# Varying a nanobody against the flagellar protein FliT

The starting design is a 125-residue nanobody modelled against a helical surface of the flagellar protein FliT, from an unclassified Dyella.

Target sequence: MIEQTHIPLELAYELSIKALEAARAGEWDRVQELTPQRDAQLRMGHPPDERSADIVRILIEQNAQLMDLAEQARELVNQQVQQHKYSHRALSAYIASSEEP

Starting design: QVQLQESGGGLVQAGGSLRLSCAASGGTSRILGMGWFRQAPGKEREFVAASRKYAATTYYADSVRGRFTISRDNAKNTVYLEMNSLKPEDTAVYYCAAGIFADLRVSGPGDYDFWGQGTQVTVSS

Residues are numbered sequentially along each chain, not by an antibody scheme. In the binder's CDR2 loop, Y54 lies against target Y13, R51, D54, I55 and I58, and hydrogen-bonds to that aspartate. Binder R52 rests on target Y13 and I17 and forms a salt bridge with target E21, while binder K53 pairs with target D54. Binder A55, A56 and T57 gather around target E14.

From CDR1, L32 touches target I58. From CDR3, A102 meets target E61 and Q62, and D103 and R105 sit beside target R24.

Each variant is built on and compared with the working design, meaning the best so far. All structures and binding effects here are computed, and it would take experiments to confirm them.

## Y54->N/A55->P/T57->N

Were the binder to take on Y54->N/A55->P/T57->N, the predicted result would be a large loss of binding. These CDR2 replacements remove the ring beside target Y13, constrain the backbone and alter a hydrogen-bond partner of target E14. The variant has no reliable pose, and the loss cannot be assigned to any single replacement. The starting design stays.

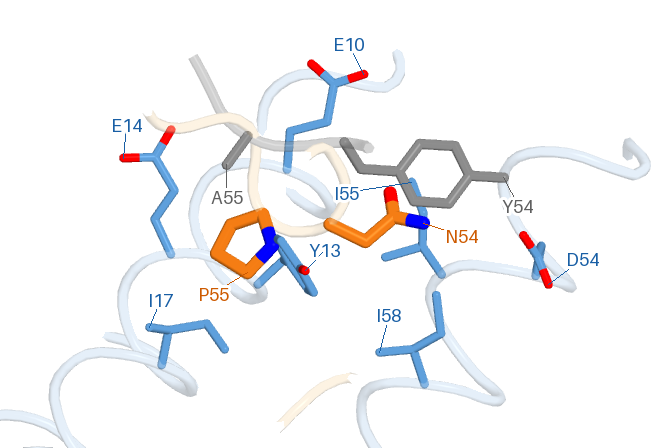
Binder Y54->N/A55->P overlaid on the earlier pose near target Y13, E14 and D54, with old side chains gray, new ones orange and target residues blue. Only one of the repeated predictions is pictured each time, with dashes for its possible hydrogen bonds; the description keeps to bonds found in a majority of the models.

## Y54->P

The likely effect of Y54->P is that predicted binding gets much weaker. The new contacts are uncertain, but proline has neither tyrosine's broad ring to cover target Y13, I55 and I58 nor its hydroxyl to offer target D54. It may also distort CDR2.

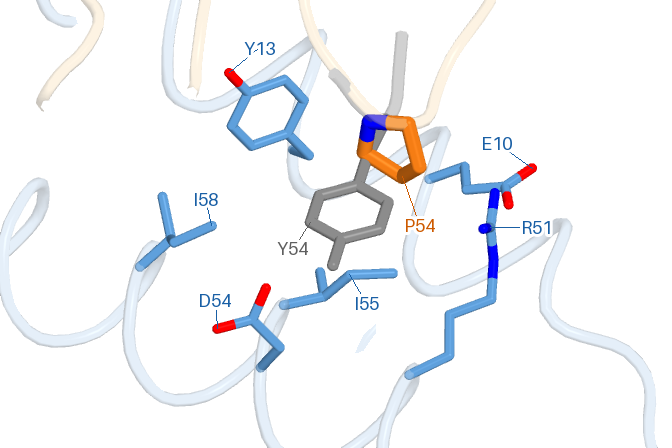
Binder Y54->P overlaid on the earlier pose, among target Y13, D54, I55 and I58.

## A56->R/Y59->K/D103->E

What happens to modelled binding with A56->R/Y59->K/D103->E is that it drops sharply. Beforehand, the binder's A56 backbone bonds to target E14, its Y59 grazes target I17 and E21, and its D103 forms a salt bridge with target R24. Afterwards, no placement is dependable. Long, positive side chains in CDR2 may fit badly, or the longer acid in CDR3 may misalign the bridge.

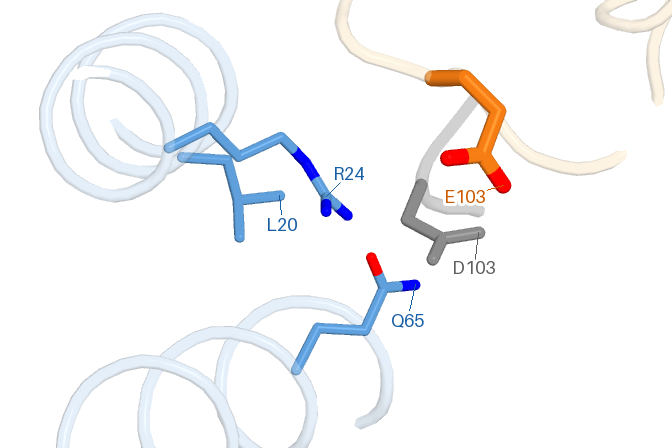
Binder D103->E with target L20, R24 and Q65.

## R105->S

As for R105->S, the binder is predicted to end up binding far worse. Binder R105 lies against target R24, so removing a like charge might seem helpful, yet the serine variant finds no convincing pose. Perhaps the arginine's packing or its support of CDR3 outweighs the repulsion.

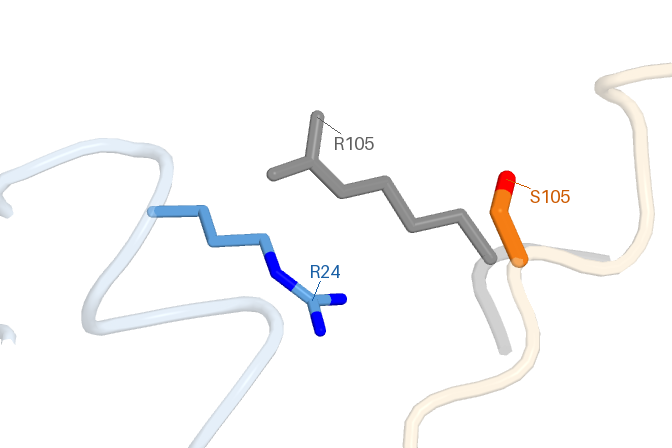
Binder R105->S beside target R24.

## A55->I

Were the binder to adopt A55->I, the computed result would be a steep loss of binding. The small methyl group of binder A55 sits against target Y13 and E14. A branched isoleucine plausibly crowds that spot, although the pose is too uncertain to demonstrate a clash.

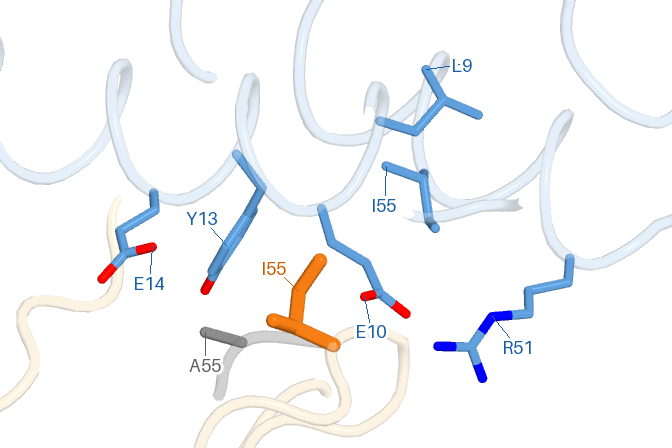
Binder A55->I near target E10, Y13 and E14.

## Y54->L/A55->N/T57->P

The expected effect of Y54->L/A55->N/T57->P is that binding gets much weaker. Leucine is hydrophobic but cannot reproduce the side-chain bond to target D54. Asparagine adds polar bulk by target Y13, and proline gives up groups able to bond to target E14. Any of these could contribute, and no clear pose emerges to distinguish them.

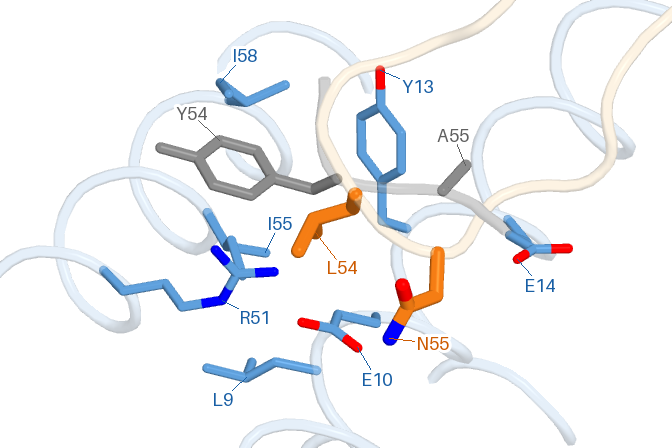
Binder Y54->L/A55->N overlaid on the earlier pose, near target Y13, E14 and I58.

## L32->Q

What happens to predicted binding with L32->Q is that it goes up. This CDR1 position rests on target I58 both before and after, so the contacts do not explain the gain. Glutamine may keep that packing while its amide better tolerates the surrounding water. The variant becomes the working design.

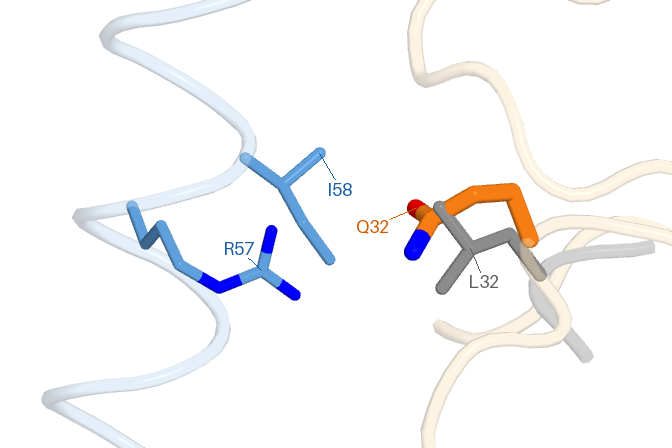
Binder L32->Q with target R57 and I58.

## Y54->V

As for Y54->V, the modelled binder ends up binding much worse, and it cannot be placed with confidence. Valine is probably too short to span the target patch from Y13 to I58, and it has no hydroxyl for target D54.

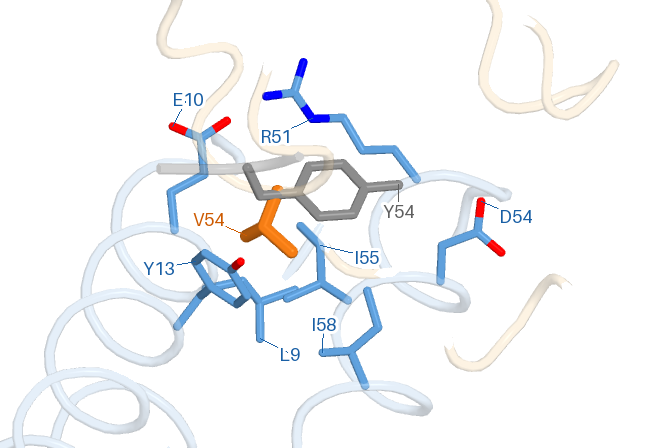
Binder Y54->V among target Y13, R51, D54 and I58.

## R52->Y

Were the binder to take on R52->Y, the result would be a predicted improvement in binding. Tyrosine keeps this CDR2 position against target Y13 and I17 but gives up the salt bridge to target E21. Elsewhere, binder Q32 gains a backbone hydrogen bond with target Y13, and binder T57 loses one with target E14.

An aromatic ring may suit this largely hydrophobic patch well enough to outweigh the lost charge pair. The working design now carries Q32 and Y52.

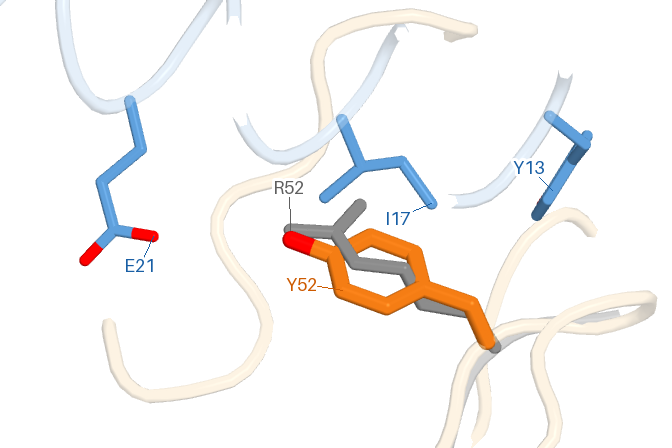
Binder R52->Y with target Y13, I17 and E21.

## Y54->F

The likely effect of Y54->F is that computed binding gets far weaker. Phenylalanine still touches target Y13, R51 and I55, but loses the hydrogen bond to target D54 and the packing against target D54 and I58. Binder K53 also loses its salt bridge to target D54, although binder T57 regains its backbone bond to target E14.

Only a hydroxyl has been removed, which suggests that this group positions both the ring and the neighbouring lysine. Tyrosine stays.

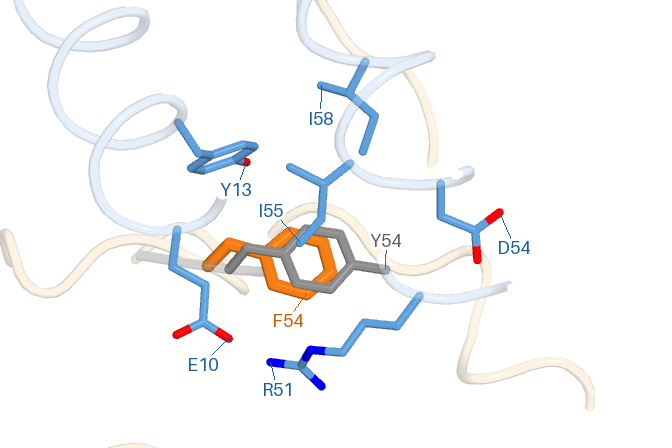
Binder Y54->F among target Y13, R51, D54, I55 and I58.

## A55->H

What happens to expected binding with A55->H is that it falls a long way. An imidazole ring replaces the methyl group next to target Y13, and the pose becomes unreliable. Histidine and isoleucine differ chemically yet both fare badly here, which points to limited room.

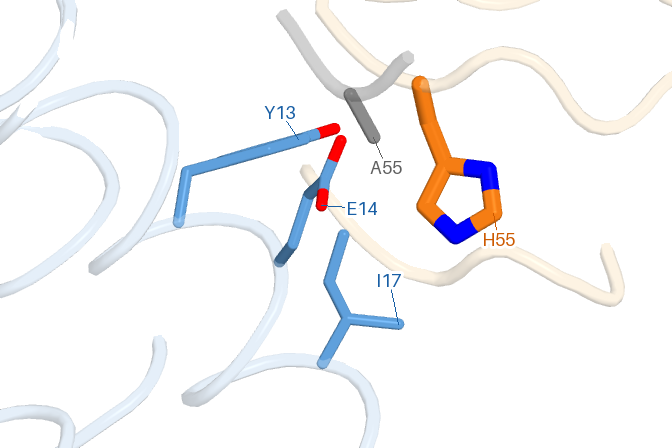
Binder A55->H near target Y13, E14 and I17.

## Y54->D

As for Y54->D, the binder is computed to end up binding far worse. No trustworthy contacts are available for the new residue. It plausibly suffers both from losing the aromatic surface and from bringing a negative charge toward the target's own D54.

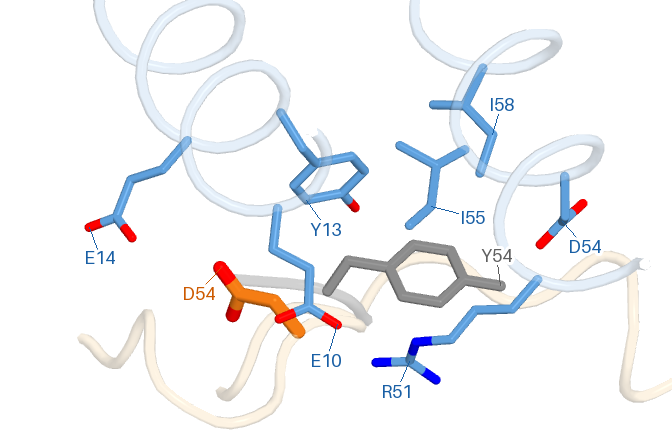
Binder Y54->D overlaid on the earlier pose, near target Y13, R51 and D54.

## A56->S

Were the binder to accept A56->S, the result would be a large loss of predicted binding. The backbone hydrogen bond from binder A56 to target E14 gives way to a serine side-chain bond, and binder T57 recovers its backbone bond to the same glutamate. These contacts do not account for so large a loss. Alanine is kept.

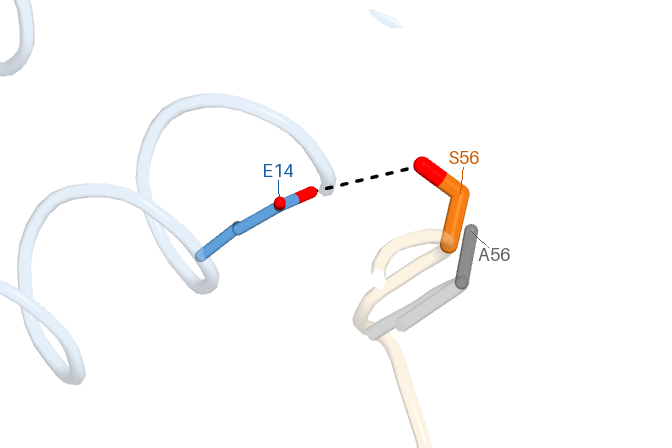
Binder A56->S beside target E14.

## Q32->M/Y54->F/Y59->I

The predicted effect of Q32->M/Y54->F/Y59->I is that binding gets much weaker. In the working design, Q32 meets target Y13 and I58, and Y59 just brushes target I17. The variant has no settled pose for comparison. Removing the Y54 hydroxyl is already costly alone, but the other replacements may add to the damage.

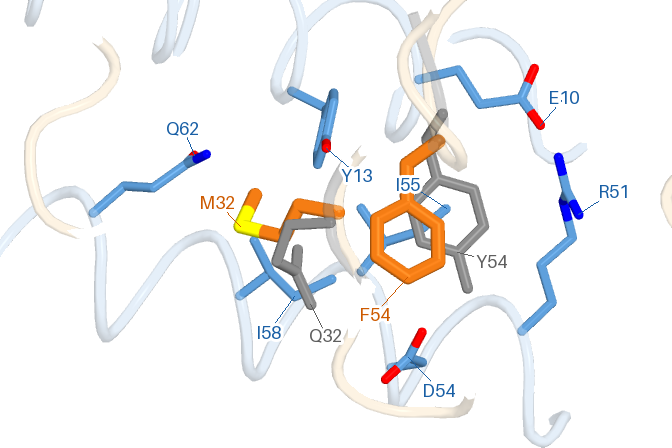
Binder Q32->M/Y54->F overlaid on the earlier pose, near target Y13, D54 and I58.

## Y52->N

What happens to computed binding with Y52->N is that it goes down steeply, leaving the pose in doubt. Both arginine and tyrosine at this binder position reach target Y13 and I17. The short, polar asparagine probably cannot cover them.

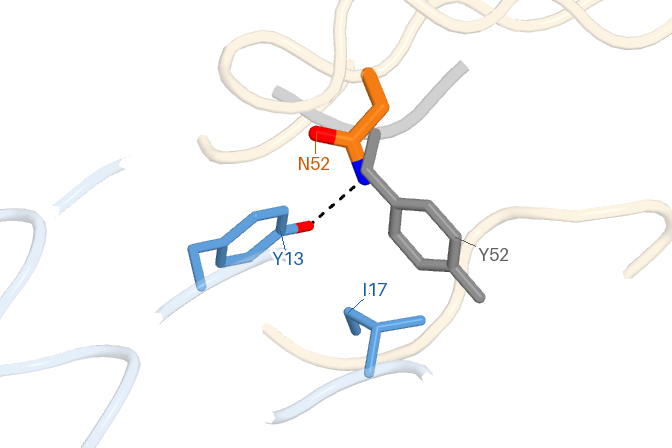
Binder Y52->N with target Y13 and I17.

## Y52->W/Y54->N/A102->L

As for Y52->W/Y54->N/A102->L, the binder is expected to end up binding much worse. The variant adds bulk beside target I17 and E61 while removing the binder's Y54 ring, and it has no dependable placement. The missing ring is a plausible cause, so tryptophan and leucine cannot be judged individually.

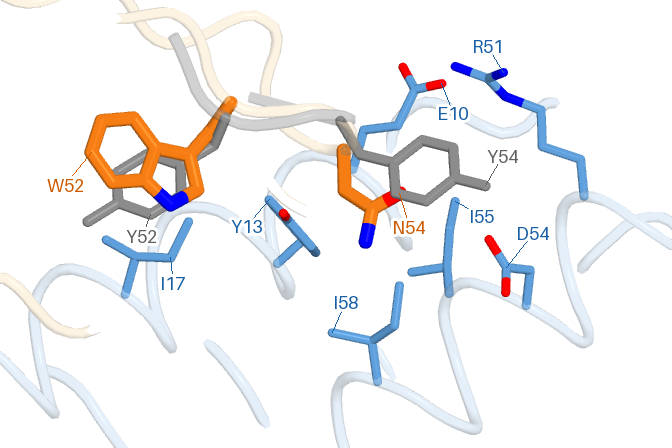
Binder Y52->W/Y54->N overlaid on the earlier pose, near target Y13, I17 and D54.

## Y52->W/Y54->L/R105->N

Were the binder to take on Y52->W/Y54->L/R105->N, the modelled result would be a heavy loss of binding. The tyrosines against target Y13 change together with the CDR3 residue against target R24, and the new contacts are unresolved. Losing binder Y54 may again mask whatever the other replacements do.

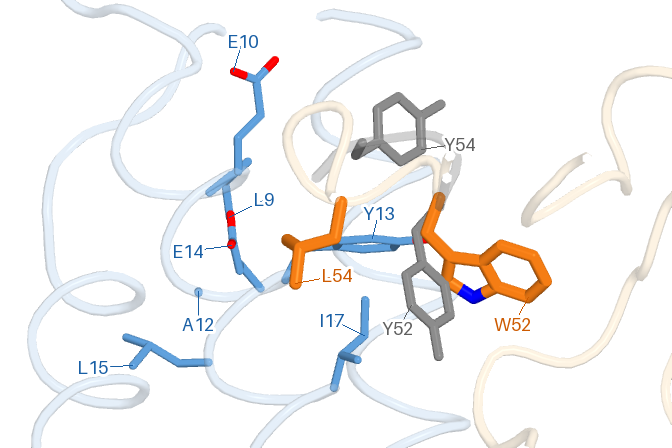
Binder Y52->W/Y54->L overlaid on the earlier pose, near target Y13, E14 and I17.

## Q32->S/Y54->F/A55->L

The likely effect of Q32->S/Y54->F/A55->L is that predicted binding gets far weaker, with no credible pose. Serine shortens the side chain facing target I58. The other replacements repeat apparent liabilities in CDR2, a missing hydroxyl at position 54 and extra bulk at 55. The working design is unchanged.

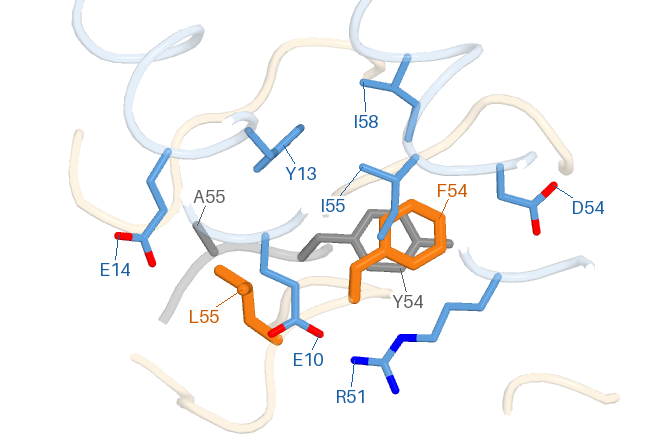
Binder Y54->F/A55->L near target Y13, E14, D54 and I58.

## L104->I/R105->D/S107->K

What happens to predicted binding with L104->I/R105->D/S107->K is that it goes up. In CDR3, D105 keeps the contact with target R24 without the like charge. Binder I104 grazes that arginine, whereas L104 has no lasting target contact, and position 107 has none either way. Elsewhere, a backbone bond with target Y13 is lost at binder Q32 and gained at binder K53, and binder Y59 settles against target E21.

Aspartate may suit the positive target R24, though no salt bridge appears. Since serine at 105 fares badly, simply removing the charge seems insufficient. No replacement here is tested alone, and all are carried forward together.

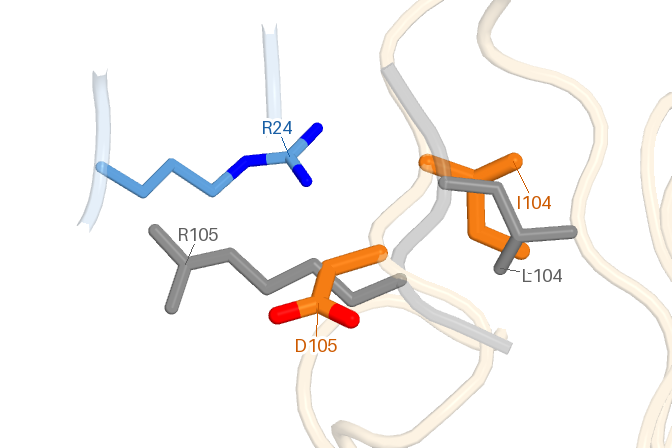
Binder L104->I/R105->D beside target R24.

## The resulting design

The best design carries L32->Q/R52->Y/L104->I/R105->D/S107->K. It is predicted to bind far better than the starting design, and its interface is modelled with confidence.

Final sequence: QVQLQESGGGLVQAGGSLRLSCAASGGTSRIQGMGWFRQAPGKEREFVAASYKYAATTYYADSVRGRFTISRDNAKNTVYLEMNSLKPEDTAVYYCAAGIFADIDVKGPGDYDFWGQGTQVTVSS

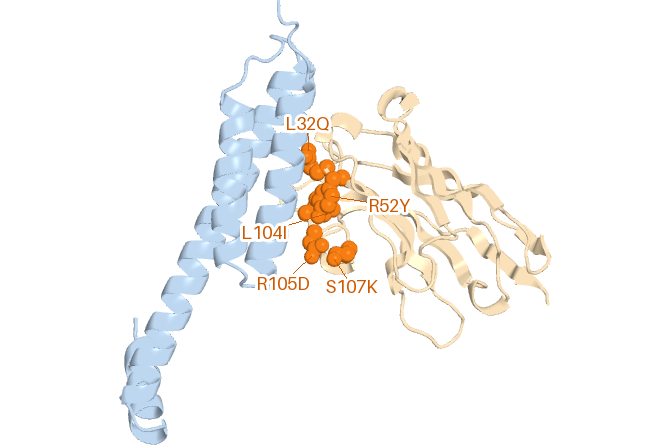
The whole final complex, with the target pale blue, the binder pale orange and side chains that differ from the start as orange spheres.

## What this target wants from a binder

The predictions favor an interface centred on CDR2. Binder position 54 needs tyrosine, with a ring for the target patch around Y13, I55 and I58 and a hydroxyl for target D54, which also pairs with binder K53. Position 52 does best with tyrosine across target Y13 and I17. Alanine is preferred at binder 55 and 56, while binder T57 and Y59 supply hydrogen bonds to target E14 and E21, respectively.

Around that centre, the predictions favor glutamine over leucine at binder 32, against target I58. In CDR3, the best design keeps A102 by target E61 and Q62 and presents the acidic D103 and D105 toward target R24, with binder D105 supported only in combination with I104 and K107.

The predictions argue against replacing binder Y54, even with phenylalanine, and against enlarging A55 or A56, shortening position 52 to asparagine, or putting serine alone at 105.